The target is a cell division inhibitor from Pseudomonadota.

Target sequence: MTPSIFAPPYSYHDDDRVPDFDDSGPVTVMDGECALCSTGARLIARFDRAGEFRICRTQTKLGQALLSHYQLDPDDPESWLYIEDGKAYTSLDGLIRAGKRVGGIGRILQILRLLPRAAQDWLYRRIARNRYRLFGRTQMCELPDPALRKRLME

Starting binder sequence: DEIIERLLRLAERMLRFLDEALARIADDDDDDDDGYAYDILEFFRMFIKFIRFLLRDILRERNQ

In silico complex, binder last:
């Protein structure tokens, strides 16, 4: 089983299940009920000075469609999605790319490239399978942070 | 095994320190938002929790 997604750039434009959305900047598809994902989203909002990142919760219609498009289980996906320039990335590779795009201290995530891809995927799977047990639950859409809320997609 | 246990004890001390630090930031009545510090420390706390989990998992497998 490979966690990597191999699809043509902008393939979701040809998928009738996927509503039109603003893909001019990076779009992340992450769990809107996971405390880890909510903390990550707040950090994105704090460091994304250009305001270009958008956050799509997996529970939304758009999130469900994007997960299905990339053949991930919309109800329990094994990986989040980082979509940049029409291309989707998963696992820690998505995190590395998001850190590079946001810049600043986010660039330190590049050190994860020193790990073989198998190690990256193993670490991600341990996090993803235990995320609620380790970090708890929250409702991302109910967080009061204005910077985060303006980045949330419907 | 001893290195793993030492790292586990270090992780637990770090978590106690981070819990206290986050509690102090949350109790601050300062209207100026220290959100950068809180969010960074909260992320670091989650990272240490994950490291603790991995260390416990490794130790459990080696003792079976």
């Amino acid at each position: 089983m490979t966690p990597s997604i191999f699809a043509p750039p902008y393939s979701y434009h040809d998928d009738d299940r996927v509503p039109d959305f603003d893909d001019s900047g990076p779009v992340t598809v992450m769990d809107g009920e996971c405390a880890l994902c909510s903390t990550g989203a707040r950090l994105i909002a704090r460091f994304d000075r250009a305001g270009e990142f958008r956050i799509c919760r997996t529970q939304t219609k758009l999130g469900q469609a994007l997960l299905s498009h990339y053949q991930l289980d919309p109800d329990d996906p094994e990986s989040w999605l980082y979509i940049e320039d029409g291309k989707a990335y998963t696992s820690l590779d998505g995190l590395i790319r998001a850190g590079k795009r946001v810049g600043g201290i986010g660039r330190i995530l590049q050190i994860l490239r020193l790990l073989p891809r198998a190690a990256q995927d193993w670490l991600y799977r341990r996090i993803a399978r235990n995320r609620y047990r380790l970090f708890g639950r929250t409702q991302m859409c109910e967080l009061p942070d204005p910077a985060l809320r303006k980045r949330l997609m419907e | 095994d001893e290195i793993i246990e030492r790292l586990l004890r270090l992780a637990e001390r770090m978590l106690r320190f981070l819990d206290e630090a986050l509690a102090r930031i949350a109790d601050d009545d300062d209207d100026d938002d220290d959100g950068y510090a809180y969010d960074i420390l909260e992320f670091f706390r989650m990272f240490i929790k994950f490291i603790r989990f991995l260390l416990r998992d490794i130790l459990r497998e080696r003792n079976q």

Every structure and binding outcome described here is a computational prediction, not a measurement.

The first mutant carries p.Phe50Val, in the binder's second helix. The starting design has no reliable placement on the target, so Phe50 has no assignable partners. The mutant underperforms in silico and is dropped. It is not reliably placed either, so contacts offer no explanation, although valine is smaller and generally a poor helix former.

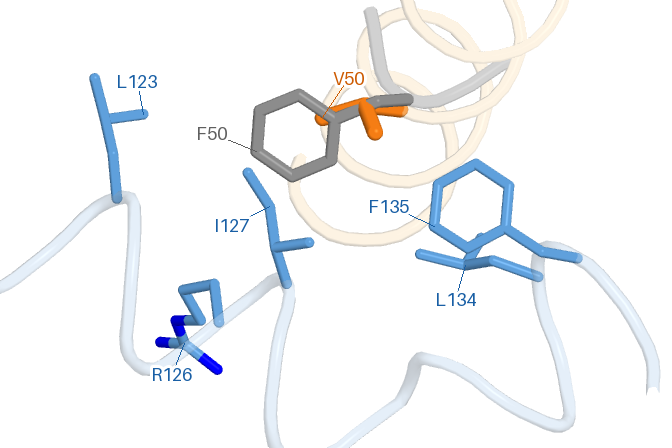
Binder mutation p.Phe50Val with target Leu123, Arg126 and Ile127; close-ups show the old side chain in gray, the new one in orange and target residues in blue. Each close-up shows one of several predicted models, with close polar atoms joined by dashes; the text goes by what most predictions agree on, which may be fewer bonds.

Next, p.Gly35Glu adds an acidic side chain to helix 2, at a glycine with no defined contacts. The mutation is predicted to be neutral, and the starting sequence remains the working design. The binding geometry stays uncertain, which suggests that simply replacing glycine with a better helix former is not enough.

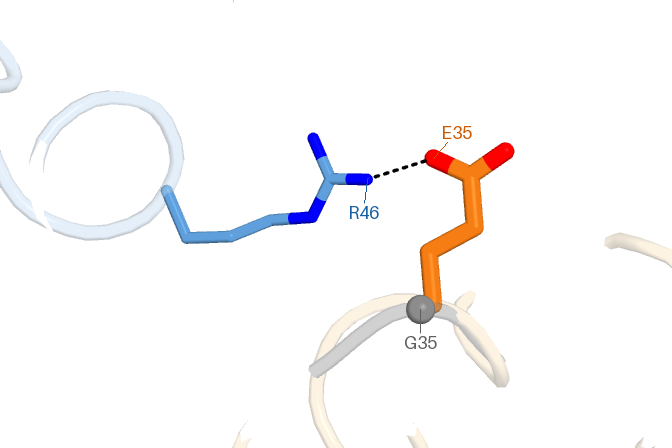
Binder mutation p.Gly35Glu, shown with target Arg46.

The pair p.Asp39Tyr and p.Met46Phe puts aromatic rings at two helix 2 positions whose partners are unresolved. The calculation disfavors this mutant, and neither mutation is kept. No dependable binding mode emerges, so the cost of losing a charge cannot be separated from that of adding bulk.

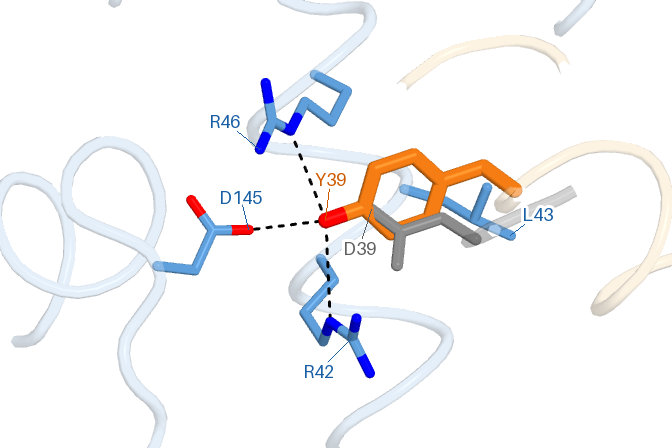
Binder mutation p.Asp39Tyr, with target Arg42, Leu43, Arg46 and Asp145.

Another mutant combines p.Gly35Pro with p.Met46His, again replacing residues without established contacts. It is expected to be a weaker binder and is set aside. Its position on the target remains unclear. Proline can disrupt a helix and is a plausible culprit, but it is not tested alone.

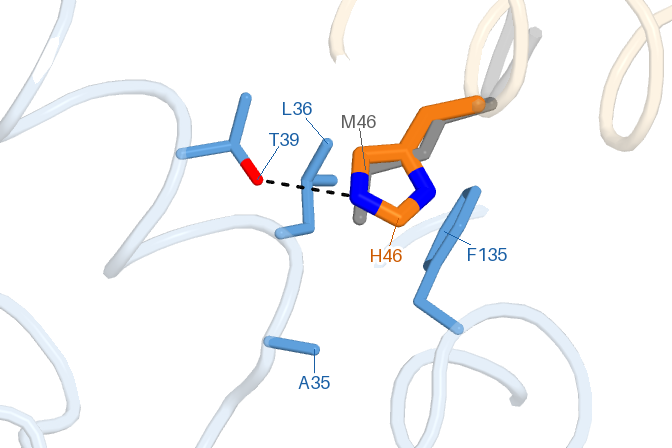
Binder mutation p.Met46His, with target Ala35, Leu36, Thr39 and Phe135.

With p.Gly35Leu and p.Asp57Glu, helix 2 receives a hydrophobic side chain and a longer acid, where neither old residue has a known partner. The modelled interface improves, and this becomes the working design. The binder now takes up a defined position, with its Leu35 against target Arg46, while Glu57 makes no lasting contact. Leucine may suit the hydrocarbon stretch of the arginine side chain, and both mutations may steady the helix, so the credit cannot be divided.

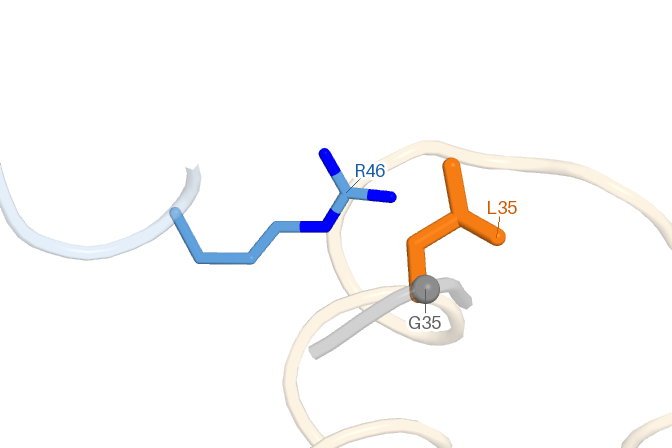
Binder mutation p.Gly35Leu, shown with target Arg46.

The mutations p.Leu35Trp and p.Glu42Tyr replace the leucine resting on target Arg46 and a glutamate that forms a salt bridge with target Arg42. This mutant underperforms in silico by a wide margin and is discarded. The binder loses its defined placement. Oversized rings could be responsible, perhaps together with the missing charge pair.

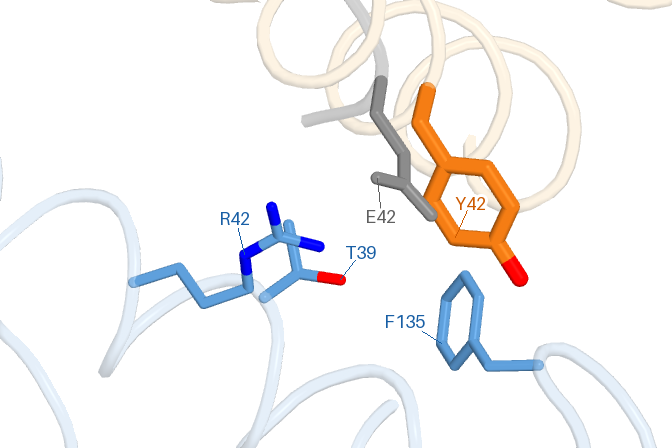
Binder mutation p.Glu42Tyr, with target Thr39, Arg42 and Phe135.

Next come p.Tyr36Phe and p.Phe50Leu. Binder Tyr36 lies against target Arg46 and Phe47 and hydrogen-bonds to the Arg46 backbone, while binder Phe50 sits on target Leu123, Arg126 and Ile127. The pair is predicted to be strongly deleterious, so the working design stands. No reliable complex remains. Both mutations look conservative, but one removes a hydrogen-bonding hydroxyl and the other a broad aromatic face, and either loss could matter.

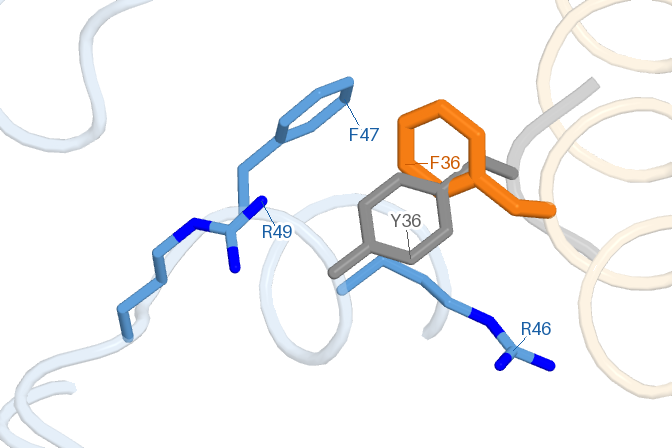
Binder mutation p.Tyr36Phe, with target Arg46, Phe47 and Arg49.

On its own, p.Phe43Met exchanges a rigid ring that touches target Leu43 for a flexible hydrophobic chain. The mutant outperforms the working design in silico and replaces it. Binder Met43 keeps the contact with target Leu43 and also reaches target Leu36 and Thr39, and binder Glu42 now leans on that threonine too. Methionine probably follows the contour of this target helix better than a ring can.

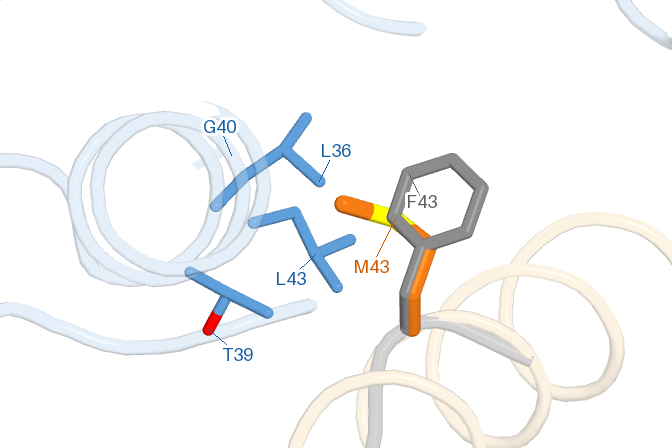
Binder mutation p.Phe43Met, with target Leu36, Thr39, Gly40 and Leu43.

The mutations p.Phe50Tyr and p.Phe53Tyr each add a hydroxyl to a ring. Binder Phe50 covers target Leu123, Arg126 and Ile127, and binder Phe53 meets target Asn130, Arg133 and Leu134. The modelled interface deteriorates, and both phenylalanines stay. The mutant cannot be placed with confidence. One possibility is that at least one site lacks room or a hydrogen-bond partner for the hydroxyl, despite the polar residues nearby.

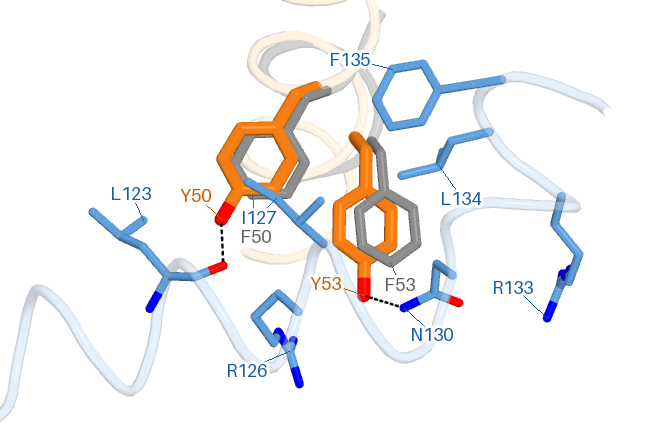
Binder mutations p.Phe50Tyr and p.Phe53Tyr, with target Leu123, Arg126, Ile127, Asn130, Arg133 and Leu134.

In the following mutant, p.Ile40Leu accompanies p.Met46His. Binder Ile40 touches target Phe47, and binder Met46 lies across target Ala35, Leu36, Thr39 and Phe135. The calculation favors the pair, and both are carried forward. Leu40 contacts target Leu43 as well as Phe47. His46 gives up target Ala35, keeps the other partners and hydrogen-bonds to target Thr39, as binder Glu42 now also does. Broader packing and a better-satisfied threonine hydroxyl may both contribute. The earlier setback with histidine may therefore reflect the accompanying proline or the different background.

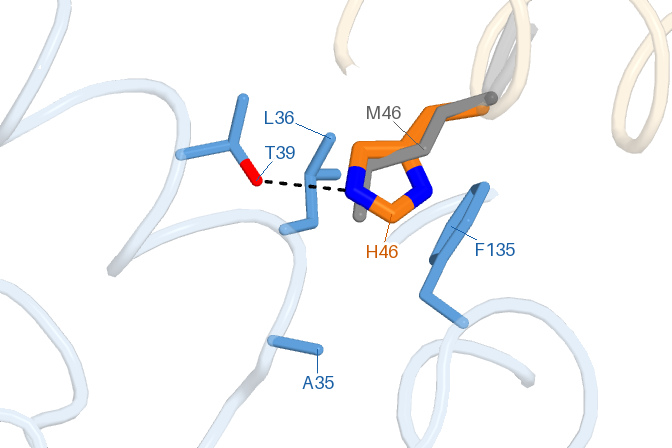
Binder mutation p.Met46His, drawn among target Ala35, Leu36, Thr39 and Phe135.

Together, p.Tyr36Lys and p.Phe53Ser remove rings from opposite ends of the contact face. Binder Tyr36 still engages target Phe47 and Arg46, including the backbone hydrogen bond, and binder Phe53 now rests on target Arg126, Asn130 and Leu134. A much weaker binder is expected, and the mutant is rejected. It has no well-defined position on the target, and this pair alone cannot show which ring is missed more.

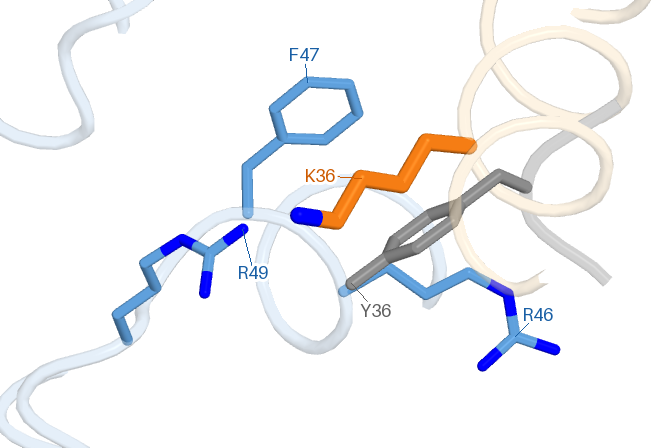
Binder mutation p.Tyr36Lys, with target Arg46, Phe47 and Arg49.

The next mutant pairs p.Glu42Gln with p.Phe53Ser. Binder Glu42 touches and hydrogen-bonds to target Thr39 and forms a salt bridge with target Arg42; Phe53 has the partners just described. The calculation strongly disfavors this combination, leaving the working design unchanged. Gln42 retains only the packing against target Thr39, and Ser53 merely grazes target Arg133 and Leu134. Serine at 53 is common to two large setbacks, suggesting that it is too small and polar to cover this patch.

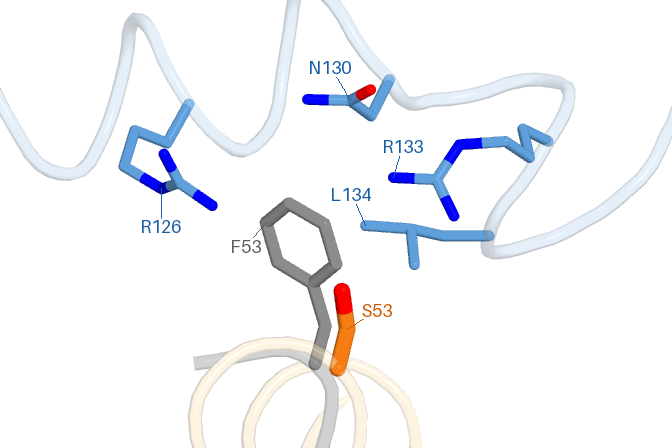
Binder mutation p.Phe53Ser, with target Arg126, Asn130, Arg133 and Leu134.

Combining p.Tyr36Lys with p.Glu42Gln replaces the tyrosine on target Arg46 and Phe47 and the glutamate on target Thr39 and Arg42. This mutant is expected to be a stronger binder and becomes the working design. Lys36 and Gln42 preserve their predecessors' packing, but the hydrogen bonds and salt bridge disappear. Binder Asp39 gains packing against target Arg46, while binder Phe53 loses touch with target Arg126. These contacts do not readily explain the gain. Still, since the two mutations are tolerated together, p.Phe53Ser is the likely cause of both preceding setbacks.

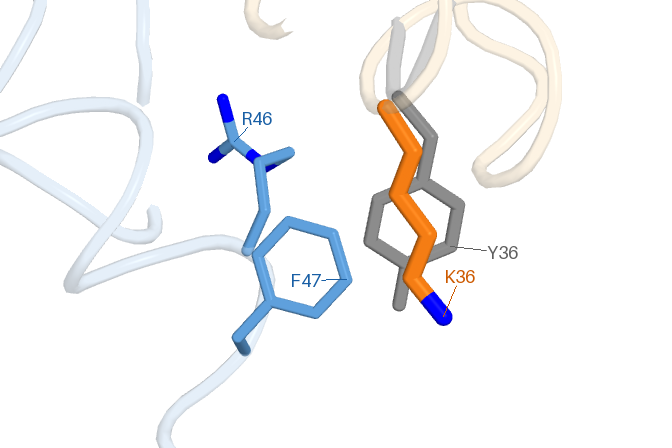
Binder mutation p.Tyr36Lys, shown with target Arg46 and Phe47.

The mutations p.His46Trp and p.Lys49Val fall on neighboring helical turns. Binder His46 contacts target Leu36, Thr39 and Phe135, with a hydrogen bond to the threonine, while binder Lys49 only brushes target Leu134 and Phe135. The pair is predicted to be deleterious and is not adopted. Trp46 adds target Ala35 but lacks the hydrogen bond, and Val49 settles against target Leu134. Binder Asp39 shifts its packing from target Arg46 to Thr39 and moves clear of the like-charged target Asp145, while binder Gln42 loses its contact with target Thr39. The added hydrophobic contact apparently does not make up for the lost bond and the rearrangement.

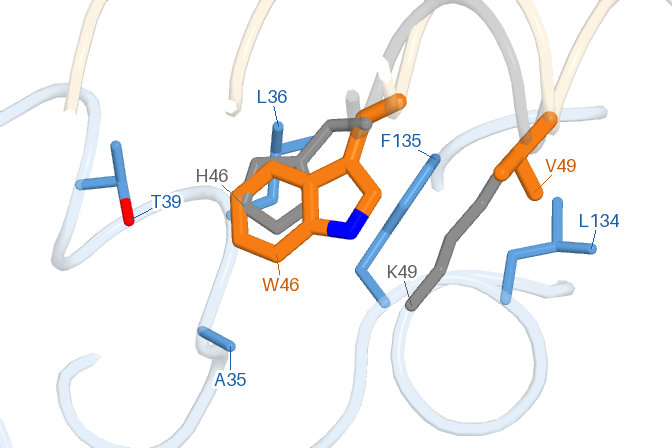
Binder mutations p.His46Trp and p.Lys49Val, with target Ala35, Leu36, Thr39, Leu134 and Phe135.

With p.Met43Tyr and p.Lys49Phe, rings replace the methionine on target Leu36, Thr39 and Leu43 and the lysine skimming target Leu134 and Phe135. The modelled interface deteriorates sharply, and the mutant is abandoned. No trustworthy binding geometry survives. A poor fit for tyrosine would agree with the earlier preference for methionine over phenylalanine at binder position 43, though Phe49 may share the blame.

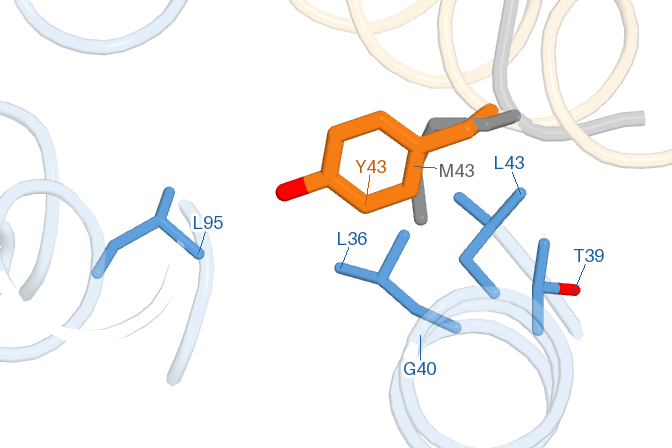
Binder mutation p.Met43Tyr, with target Leu36, Thr39, Gly40, Leu43 and Leu95.

The single mutation p.Ile48Ala shortens a helix 2 residue that has no persistent contact with the target. It underperforms in silico, so isoleucine is retained. Ala48 has no regular partner on the target either, but binder Gln42 comes away from target Thr39. The effect is presumably indirect, perhaps through weaker packing within the binder.

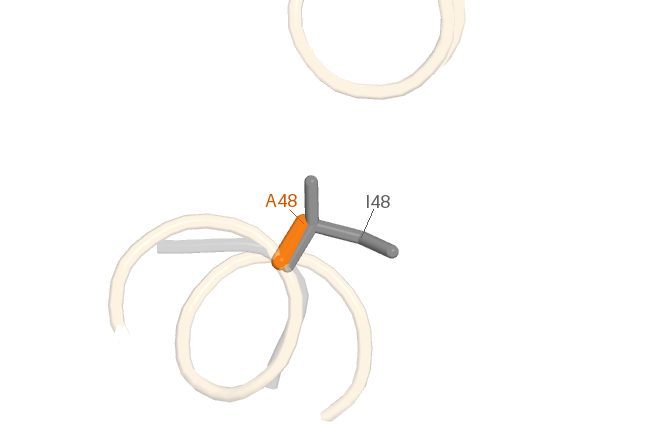
Binder mutation p.Ile48Ala, with no target residue near enough to draw.

The mutations p.Glu2Ser, in the binder's N-terminal loop, and p.Leu22Ile, in helix 1, alter residues that do not consistently touch the target. The pair is predicted to be beneficial and enters the working design. Neither new residue engages the target, but binder Lys49 gains a hydrogen bond to the backbone of target Leu134, while binder Gln42 loses its packing on target Thr39. A subtle shift in how the binder sits could explain this, though neither mutation can be singled out.

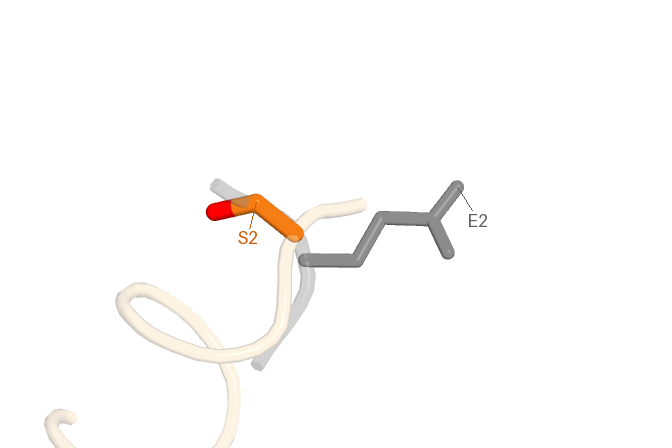
Binder mutation p.Glu2Ser, with no target residue close enough to appear.

In helix 2, p.Arg56Ala removes a positive side chain that has no stable partner on the target. The calculation shows essentially no preference, and the working design keeps arginine. Ala56 likewise makes no sustained contact, consistent with a position that contributes little to the modelled interface.

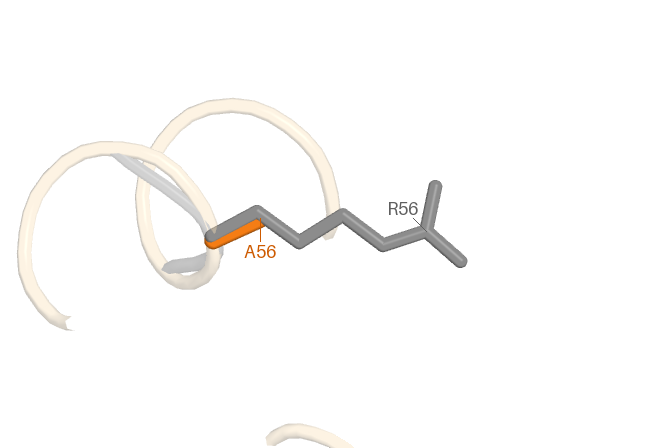
Binder mutation p.Arg56Ala, too far from the target for any of its residues to be drawn.

The best design overall is the resulting working design, which carries p.Glu2Ser, p.Leu22Ile, p.Gly35Leu, p.Tyr36Lys, p.Ile40Leu, p.Glu42Gln, p.Phe43Met, p.Met46His and p.Asp57Glu. It far outperforms the starting design in silico, and its interface is predicted with confidence.

Final binder sequence: DSIIERLLRLAERMLRFLDEAIARIADDDDDDDDLKAYDLLQMFRHFIKFIRFLLREILRERNQ

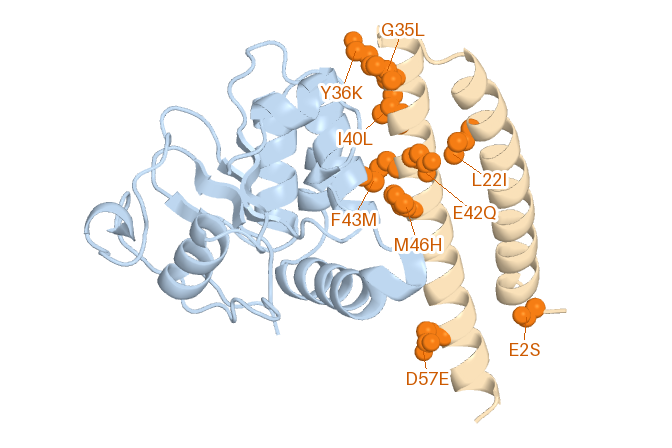
The whole final complex, with the target in pale blue, the binder in pale orange and side chains that differ from the start as orange spheres.

The predictions favor a binder that presents one largely hydrophobic helical face to this target. Toward one end, they favor phenylalanine at binder position 50, against target Leu123, Arg126 and Ile127, and at 53, against target Asn130, Arg133 and Leu134. Beside these, binder Leu54, which is never varied, rests on target Trp122. In the middle, flexible Met43 on target Leu36, Thr39 and Leu43 is the only gain traced to a single mutation. Paired mutations support an aliphatic Leu40 on target Leu43 and Phe47, and a His46 that both packs and hydrogen-bonds to target Thr39.

Charged side chains complete the modelled interface. Binder Asp39 forms salt bridges with target Arg42 and Arg46, despite the nearby target Asp145. Binder Lys36 lays its long chain on target Arg46 and Phe47, although it sits close to the like-charged target Arg49, and binder Lys49 donates a hydrogen bond to the backbone of target Leu134. A salt bridge from binder position 42 appears dispensable, at least alongside Lys36.

The predictions disfavor mutants that shrink or hydroxylate the rings at binder positions 50 and 53, put proline at 35, or introduce large aromatics at 35, 39, 42, 43, 46 or 49, though most of this evidence comes from paired mutations. They also favor keeping binder Ile48 over trimming it to alanine, even though it makes no lasting contact with the target.